A minibinder for a GyrI-like protein from Nannocystis

The starting design is a 68-residue minibinder with three helices, set against a GyrI-like small molecule binding domain-containing protein from Nannocystis. All structures here are generated by a model, and all binding effects are predicted from them, not measured.

Target sequence: MSEQLSAYEQQRVAYAQAHLAALAFIDRHLFEPLDLERVARAAGYSPWEFSRRFARMQGESVMAYVRGRRLETAAARLVADPQARLIELALECGFTSQAAFTRAFTRAFGEAPGRLRRSVDGASMLRRRRAAPGTRAPVLAERIEQLPELALVGLSGRFSPANYVEFAALWERQVALRQAAGRSRRDESFGVFSHREPGGAFEFVAASRAWADVAPAPLERVTLPAGRYLVFRHHMHEGSMLPQMNAAQESIGRARHRVGATWDFEHYPANFGEVRWIDHYLPLEADMRRVARPAPGRRAGDAPHREWTR

Starting binder sequence: MKDEELQELFDEMIKLLDTPNKTEEEKKEKKKEFKEIMKLIIEVVEKTPSFYLIIFISFFFFRYAINN

A model of the two together, with the target as the first chain:
């Protein structure tokens, strides 16, 4: 794996990869007979070990997840084909009766399947009501990525609990500046954290990819180093955020401590909002440069633009 | 704060941010609600600063900003 990761961190990356493989296996075989043993075998773990880890990572048991995925798929089919027979959907989901299916469906979605089928806005109702089991993203999805050097342009600020409300203004200004330069607010974006303090203070850069060799004032150029990153994907929908926070807290904290990282960043994909996840990047290699504090404005020609890396 | 309370604040914020703005009146109401919910989340950070809570606060502010 990575020569910079501890055995513990390597184990956690392996578990996250196995978890994603298990979710993919469940989706491919969703309407076949599934039990814990079959899913665990596909993931390469014993049923007991896998069951415990799955519940911790997913926030629900394997079979609760399977049932929820089946119900979600049935709801989508019902919206797509109003002529679908409820008893057939119920049997596919593993229920012995339409009544049992209707009760489970209603608990999961807040609407009976017959009512959802008749609704003119059923697809929208499903999006708003997808808090049911089996619709949750994994609590923790770790991976390792090799990135090239990233050239960014952004606005910096210092934040603490006393002025966190000003955070949106920083992003609004950065977005306005990129739009004035002909870039889209829907372009990918980067939030770079550094100099974090125990009381919740930190330095931050609201950024996008550089579009020119020289950043137009008041934007600053920031360069993130090439190298390996430990990456955590966070899904941003109802019911998902607190479990992800709780599960990731120790893993990311230990990784930062081990490599002595003093900075990290969030990546927001292009067309954020349609894509409902963000990635958090932790620089993994010990030889990655530390991020320097952003300098105040400079007179033209006095000194080179500040680099975020050391 | 109890995990249930923080979970509810996160869920309220997600619902608010996923709701499209159709009128200027809706934008003003959304801004007011965003500020109210965010204030409560920030109070949690003041009492128990967390690496991950700050990440999610950053996300909420970004998502709000790009909708304008």

The binder's third helix, rich in phenylalanine and isoleucine, lies across target strands and between two helical regions, one around Y164 and W171, the other around M241 and M245. Its first helix meets the target from H237 to M245, and its second rests on P161 and Y164. Every residue numbered above 68 belongs to the target. Each variant is built on the best design so far, called the template, and compared with it.

What happens with I57->N, midway along the binder's third helix? The variant is a far poorer predicted binder, and the template stays. I57 packs against the target's Y164, whereas with asparagine the model cannot settle on a reliable pose. There are no new contacts to interpret, but a polar amide is plausibly a poor substitute for a hydrocarbon side chain against this ring.

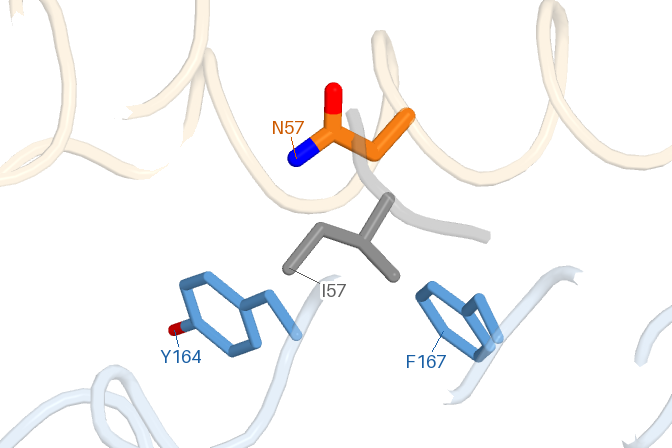
I57->N beside the target's Y164 and F167, with the old side chain gray, the new one orange and target residues blue. The close-ups each come from a single predicted structure, whose polar contacts are dashed; only those that persist from model to model count as bonds in the text.

How does R63->Y, near the end of the same helix, fare? It is computed to be favorable and becomes part of the template. The arginine lies against the target's F272, but its positive charge is close to that of R276. Tyrosine keeps the F272 contact and hydrogen bonds to R276, so the gain probably comes from exchanging a repulsion for an attraction.

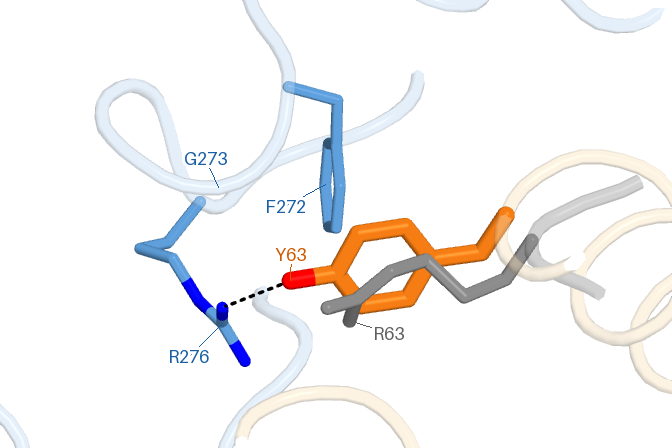
R63->Y with the target's F272, G273 and R276.

What about K22->R in a binder loop, together with F51->H at the start of the third helix? The pair is predicted to be harmless but no improvement, and is not kept. Neither residue at position 22 has a lasting contact with the target. F51 packs on the target's R196 and D264, while histidine loses D264 and adds a hydrogen bond to R196. That bond may offset the lost packing.

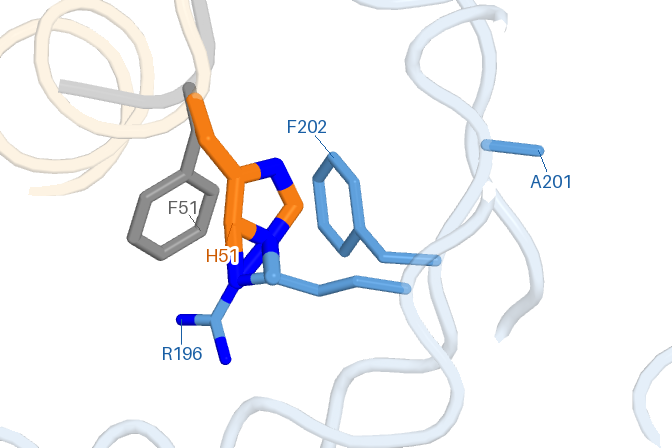
F51->H near the target's R196, A201 and F202, with the old binder laid onto the new pose.

Does K15->R in the first helix change anything? The variant ranks about level with the template, which is retained. Lysine forms a salt bridge with the target's E238, and arginine forms it too, with some added packing. Either positive side chain appears to serve.

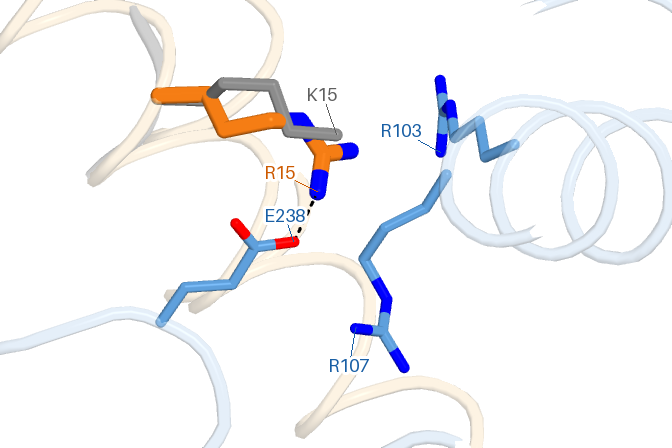
K15->R with the target's R103, R107 and E238, the old binder laid onto the new pose.

What does F59->E do in the third helix? It is predicted to stabilize the complex and is carried forward. F59 packs among the target's M236, M241, F272 and I278. Glutamate keeps I278, lies against H234, E266 and Y268, and hydrogen bonds to H234. Satisfying that histidine may explain the gain, although the contacts do not show why it should outweigh the lost hydrophobic packing and the like charge of E266. A site that holds a phenylalanine can still offer polar partners.

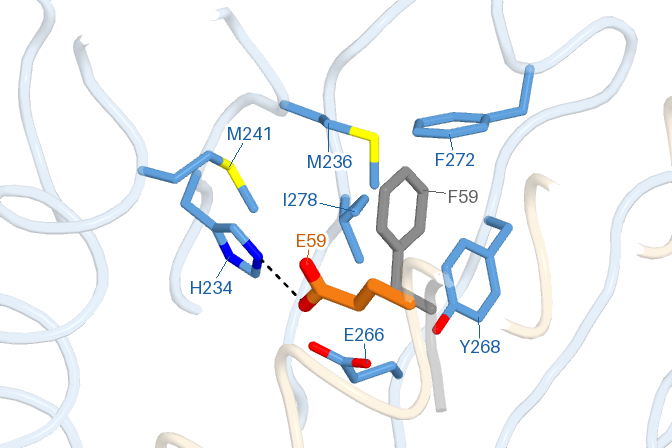
F59->E among the target's H234, M236, M241, E266, Y268, F272 and I278.

And F62->L, one turn further along? This variant ranks lower, so F62 stays. Leucine touches the same target residues as phenylalanine: W171, S189, Y268 and F272. Three of these are aromatic, and a flat ring probably fits among them better than a branched chain does. The binder's E59 also loses its packing on H234 and E266, which may contribute.

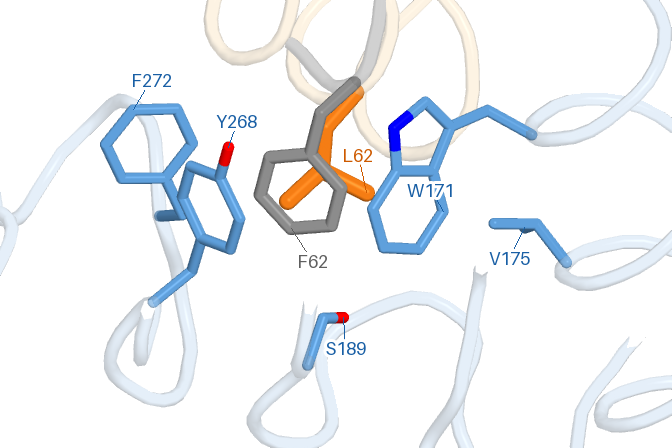
F62->L with the target's W171, V175, S189, Y268 and F272.

How does the neighboring replacement F61->I turn out? It is computed to be roughly neutral and is not adopted. F61 lies on the target's V165, F167 and A168. Isoleucine keeps the last two and trades V165 for W171, which suggests that this helical surface has no particular need for a ring.

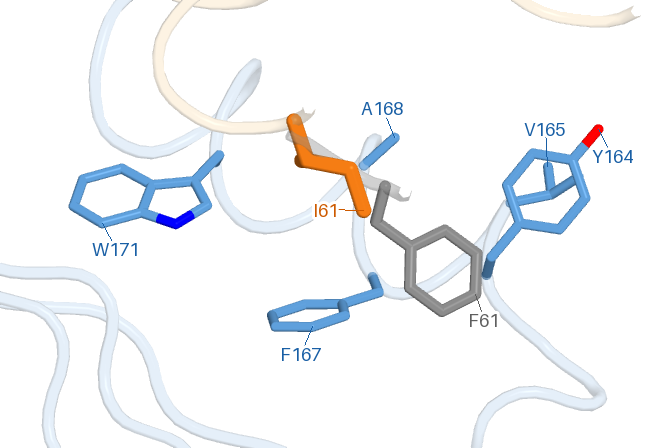
F61->I with the target's Y164, V165, F167, A168 and W171.

What if F60->I and Y63->M are made together in the third helix? The combination is predicted to be harmful, and the template is unchanged. F60 packs on the target's M236 and M241, while isoleucine only grazes M236. In this template Y63 covers M236, F272 and G273, and methionine gives up G273. Both replacements remove a ring and reduce contact, so the loss cannot be assigned to either alone.

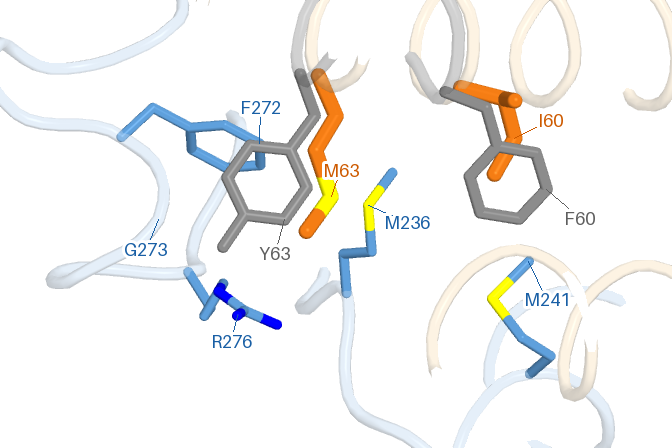
Y63->M and F60->I with the target's M236, M241, F272, G273 and R276.

Does I42->V in the second helix matter? The predicted binding hardly moves, and I42 is kept. Isoleucine packs against the target's Y164 and V165, which valine, one carbon smaller, scarcely reaches. This contact seems to contribute little.

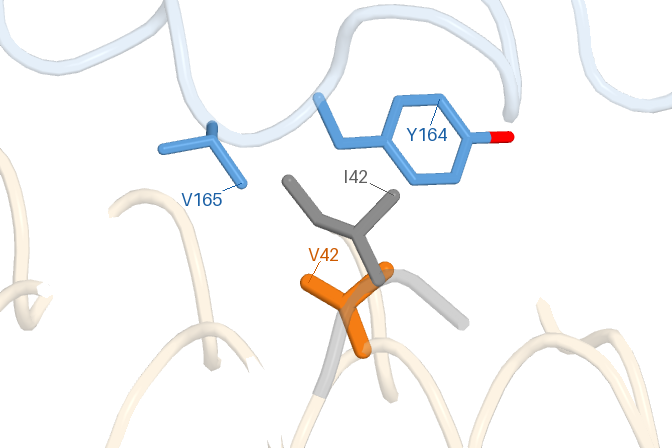
I42->V beside the target's Y164 and V165.

What comes of D11->Q in the first helix with I54->V in the third? The pair is computed to be unfavorable and is dropped. D11 sits near the like-charged E238 of the target but hydrogen bonds to the backbone of G239. Glutamine removes both the repulsion and the bond, and the binder's Q7 loses its hold on G239 and L242. Valine keeps the contacts of I54 with Y164 and F202 and adds F167. A loosened first helix is a plausible cause, though the two replacements are not tested separately.

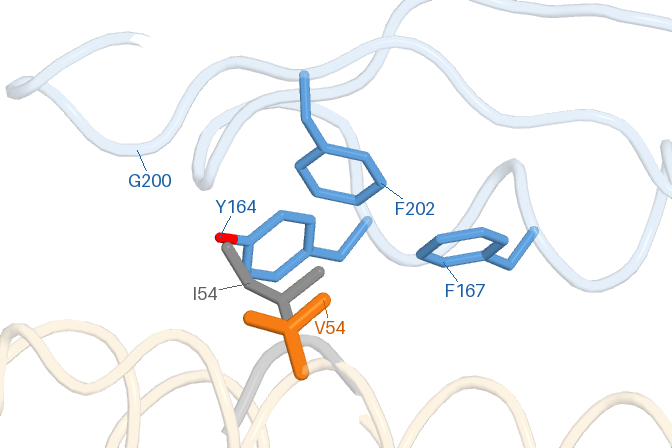
I54->V with the target's Y164, F167, G200 and F202.

How do F62->M and A65->Y fare together, toward the end of the third helix? The variant ranks far lower, and neither is kept. Methionine retains three target partners of F62 but loses F272. A65 packs on the target's W171 and E172, and its backbone hydrogen bonds to R185. Tyrosine adds V175 and a hydrogen bond to E172 but loses the bond to R185, and the first helix also sheds contacts. The missing ring at 62 and the added bulk at 65 could both be responsible.

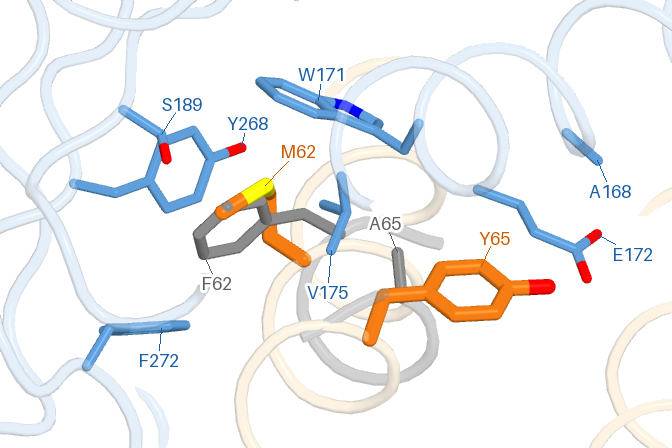
F62->M and A65->Y with the target's A168, W171, E172, V175, S189, Y268 and F272.

What about F62->R on its own? It is predicted to destabilize the complex, and the template stands. Arginine packs on the target's W171, S189 and Y268 and hydrogen bonds to S189, but loses F272. The new bond apparently does not pay for placing a charge among aromatic rings. As with leucine and methionine, the result is consistent with a preference for a ring here.

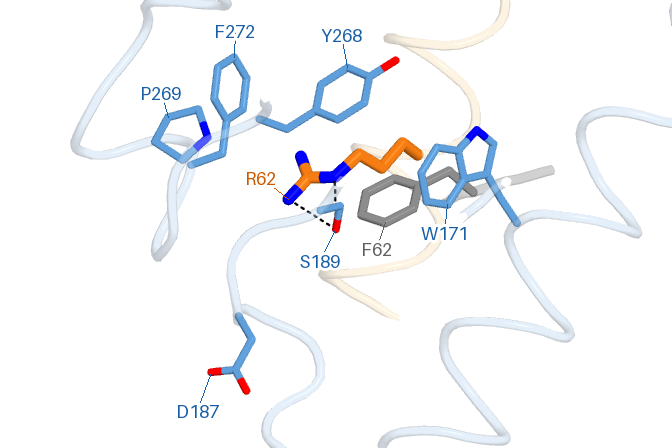
F62->R with the target's W171, D187, S189, Y268, P269 and F272.

What follows from the adjacent replacements I55->V and F56->Y in the third helix? The variant is a better predicted binder and becomes the template. Valine keeps the target partners of I55, which are F193, E266 and H280. F56 packs on H234, M241, Q244 and M245, while tyrosine keeps the two methionines and hydrogen bonds to their backbone. Nearby, the binder's F51 gains contacts with Q249 and R256. The hydroxyl is an appealing explanation, but the credit belongs to the pair.

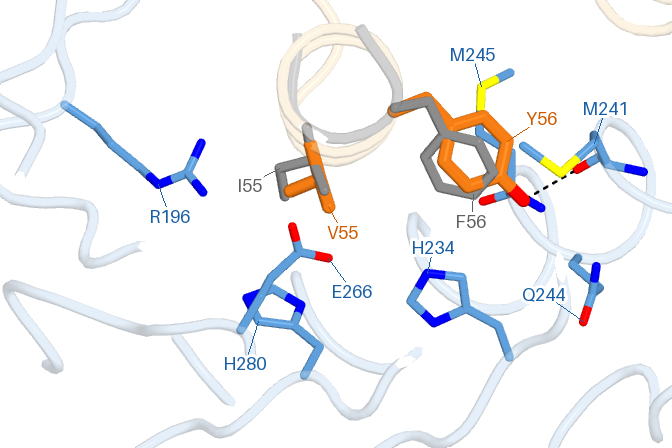
F56->Y and I55->V with the target's R196, H234, M241, Q244, M245, E266 and H280.

How does F51->N do at the start of that helix? It is computed to be unfavorable, so F51 remains. In this template the phenylalanine packs on the target's R196, I252, R256, D264 and H280, and its backbone bonds to Q249. Asparagine merely brushes R196. Histidine is tolerated in the earlier paired variant, so the trouble is more likely the loss of a ring's size and shape than polarity itself.

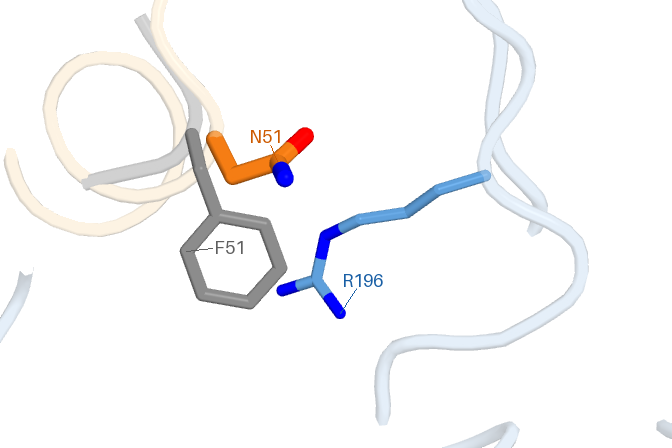
F51->N beside the target's R196, with the old binder laid onto the new pose.

What happens when F61->A removes nearly a whole side chain from the third helix? The variant ranks about the same, and the template is retained. Alanine still touches the target's F167 and A168 but gives up Y164 and V165. The binder's I54 and I42 pick up those two residues, respectively, which may compensate. As the isoleucine variant also suggests, a side chain can touch a broad surface without being needed.

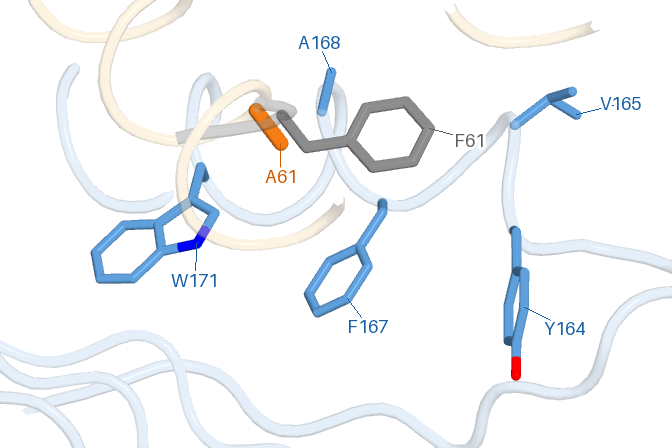
F61->A with the target's Y164, V165, F167, A168 and W171.

And Y56->R, in the same helix? This replacement is predicted to be harmful and is not kept. Y56 packs on the target's M241 and M245 and bonds to their backbone, whereas arginine makes only glancing contacts with H237, L242, M245, N246 and Q249. The binder's F10 and D11 lose contacts too. A flexible, charged chain probably cannot fill the space beside the methionines as phenylalanine or tyrosine does.

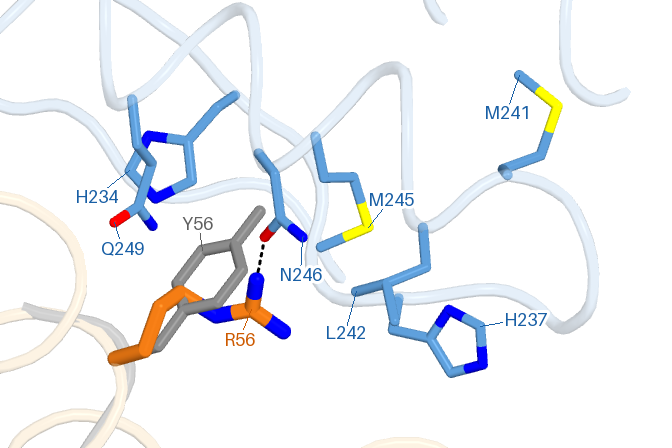
Y56->R with the target's H234, H237, M241, L242, M245, N246 and Q249.

The best design overall carries I55->V, F56->Y, F59->E and R63->Y. It is a far better predicted binder than the start, and its interface is modelled with confidence.

Final binder sequence: MKDEELQELFDEMIKLLDTPNKTEEEKKEKKKEFKEIMKLIIEVVEKTPSFYLIVYISEFFFYYAINN

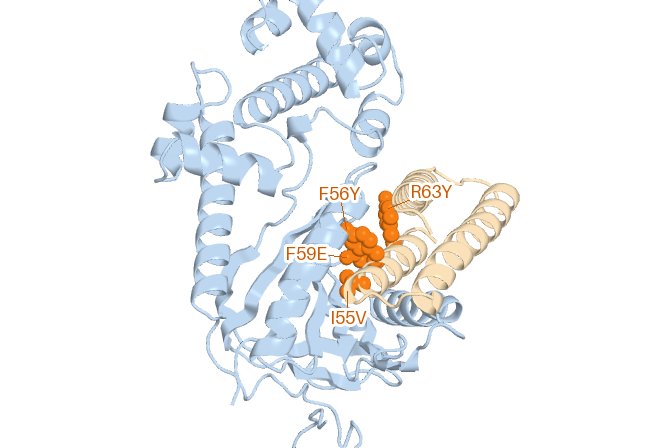
The final complex, with the target pale blue, the binder pale orange and the side chains that differ from the start as orange spheres.

For this target, the predictions favor an interface carried by the binder's third helix, with rings at position 51 against the target's R196, at 56 beside M241 and M245, and at 62 among W171, Y268 and F272. They favor a hydrophobic side chain at 57 against Y164, and hydrogen bonding in particular places: glutamate at 59 for H234, tyrosine at 63 for R276 and, paired with valine at 55, tyrosine at 56 for the target's backbone. On the weaker evidence of paired replacements, they also support keeping the binder's D11, I54, F60 and A65.

Binder positions 42 and 61 accept smaller side chains, and 15 takes lysine or arginine. The predictions argue against asparagine at 51 or 57, arginine at 56 or 63, and giving up the ring at 62.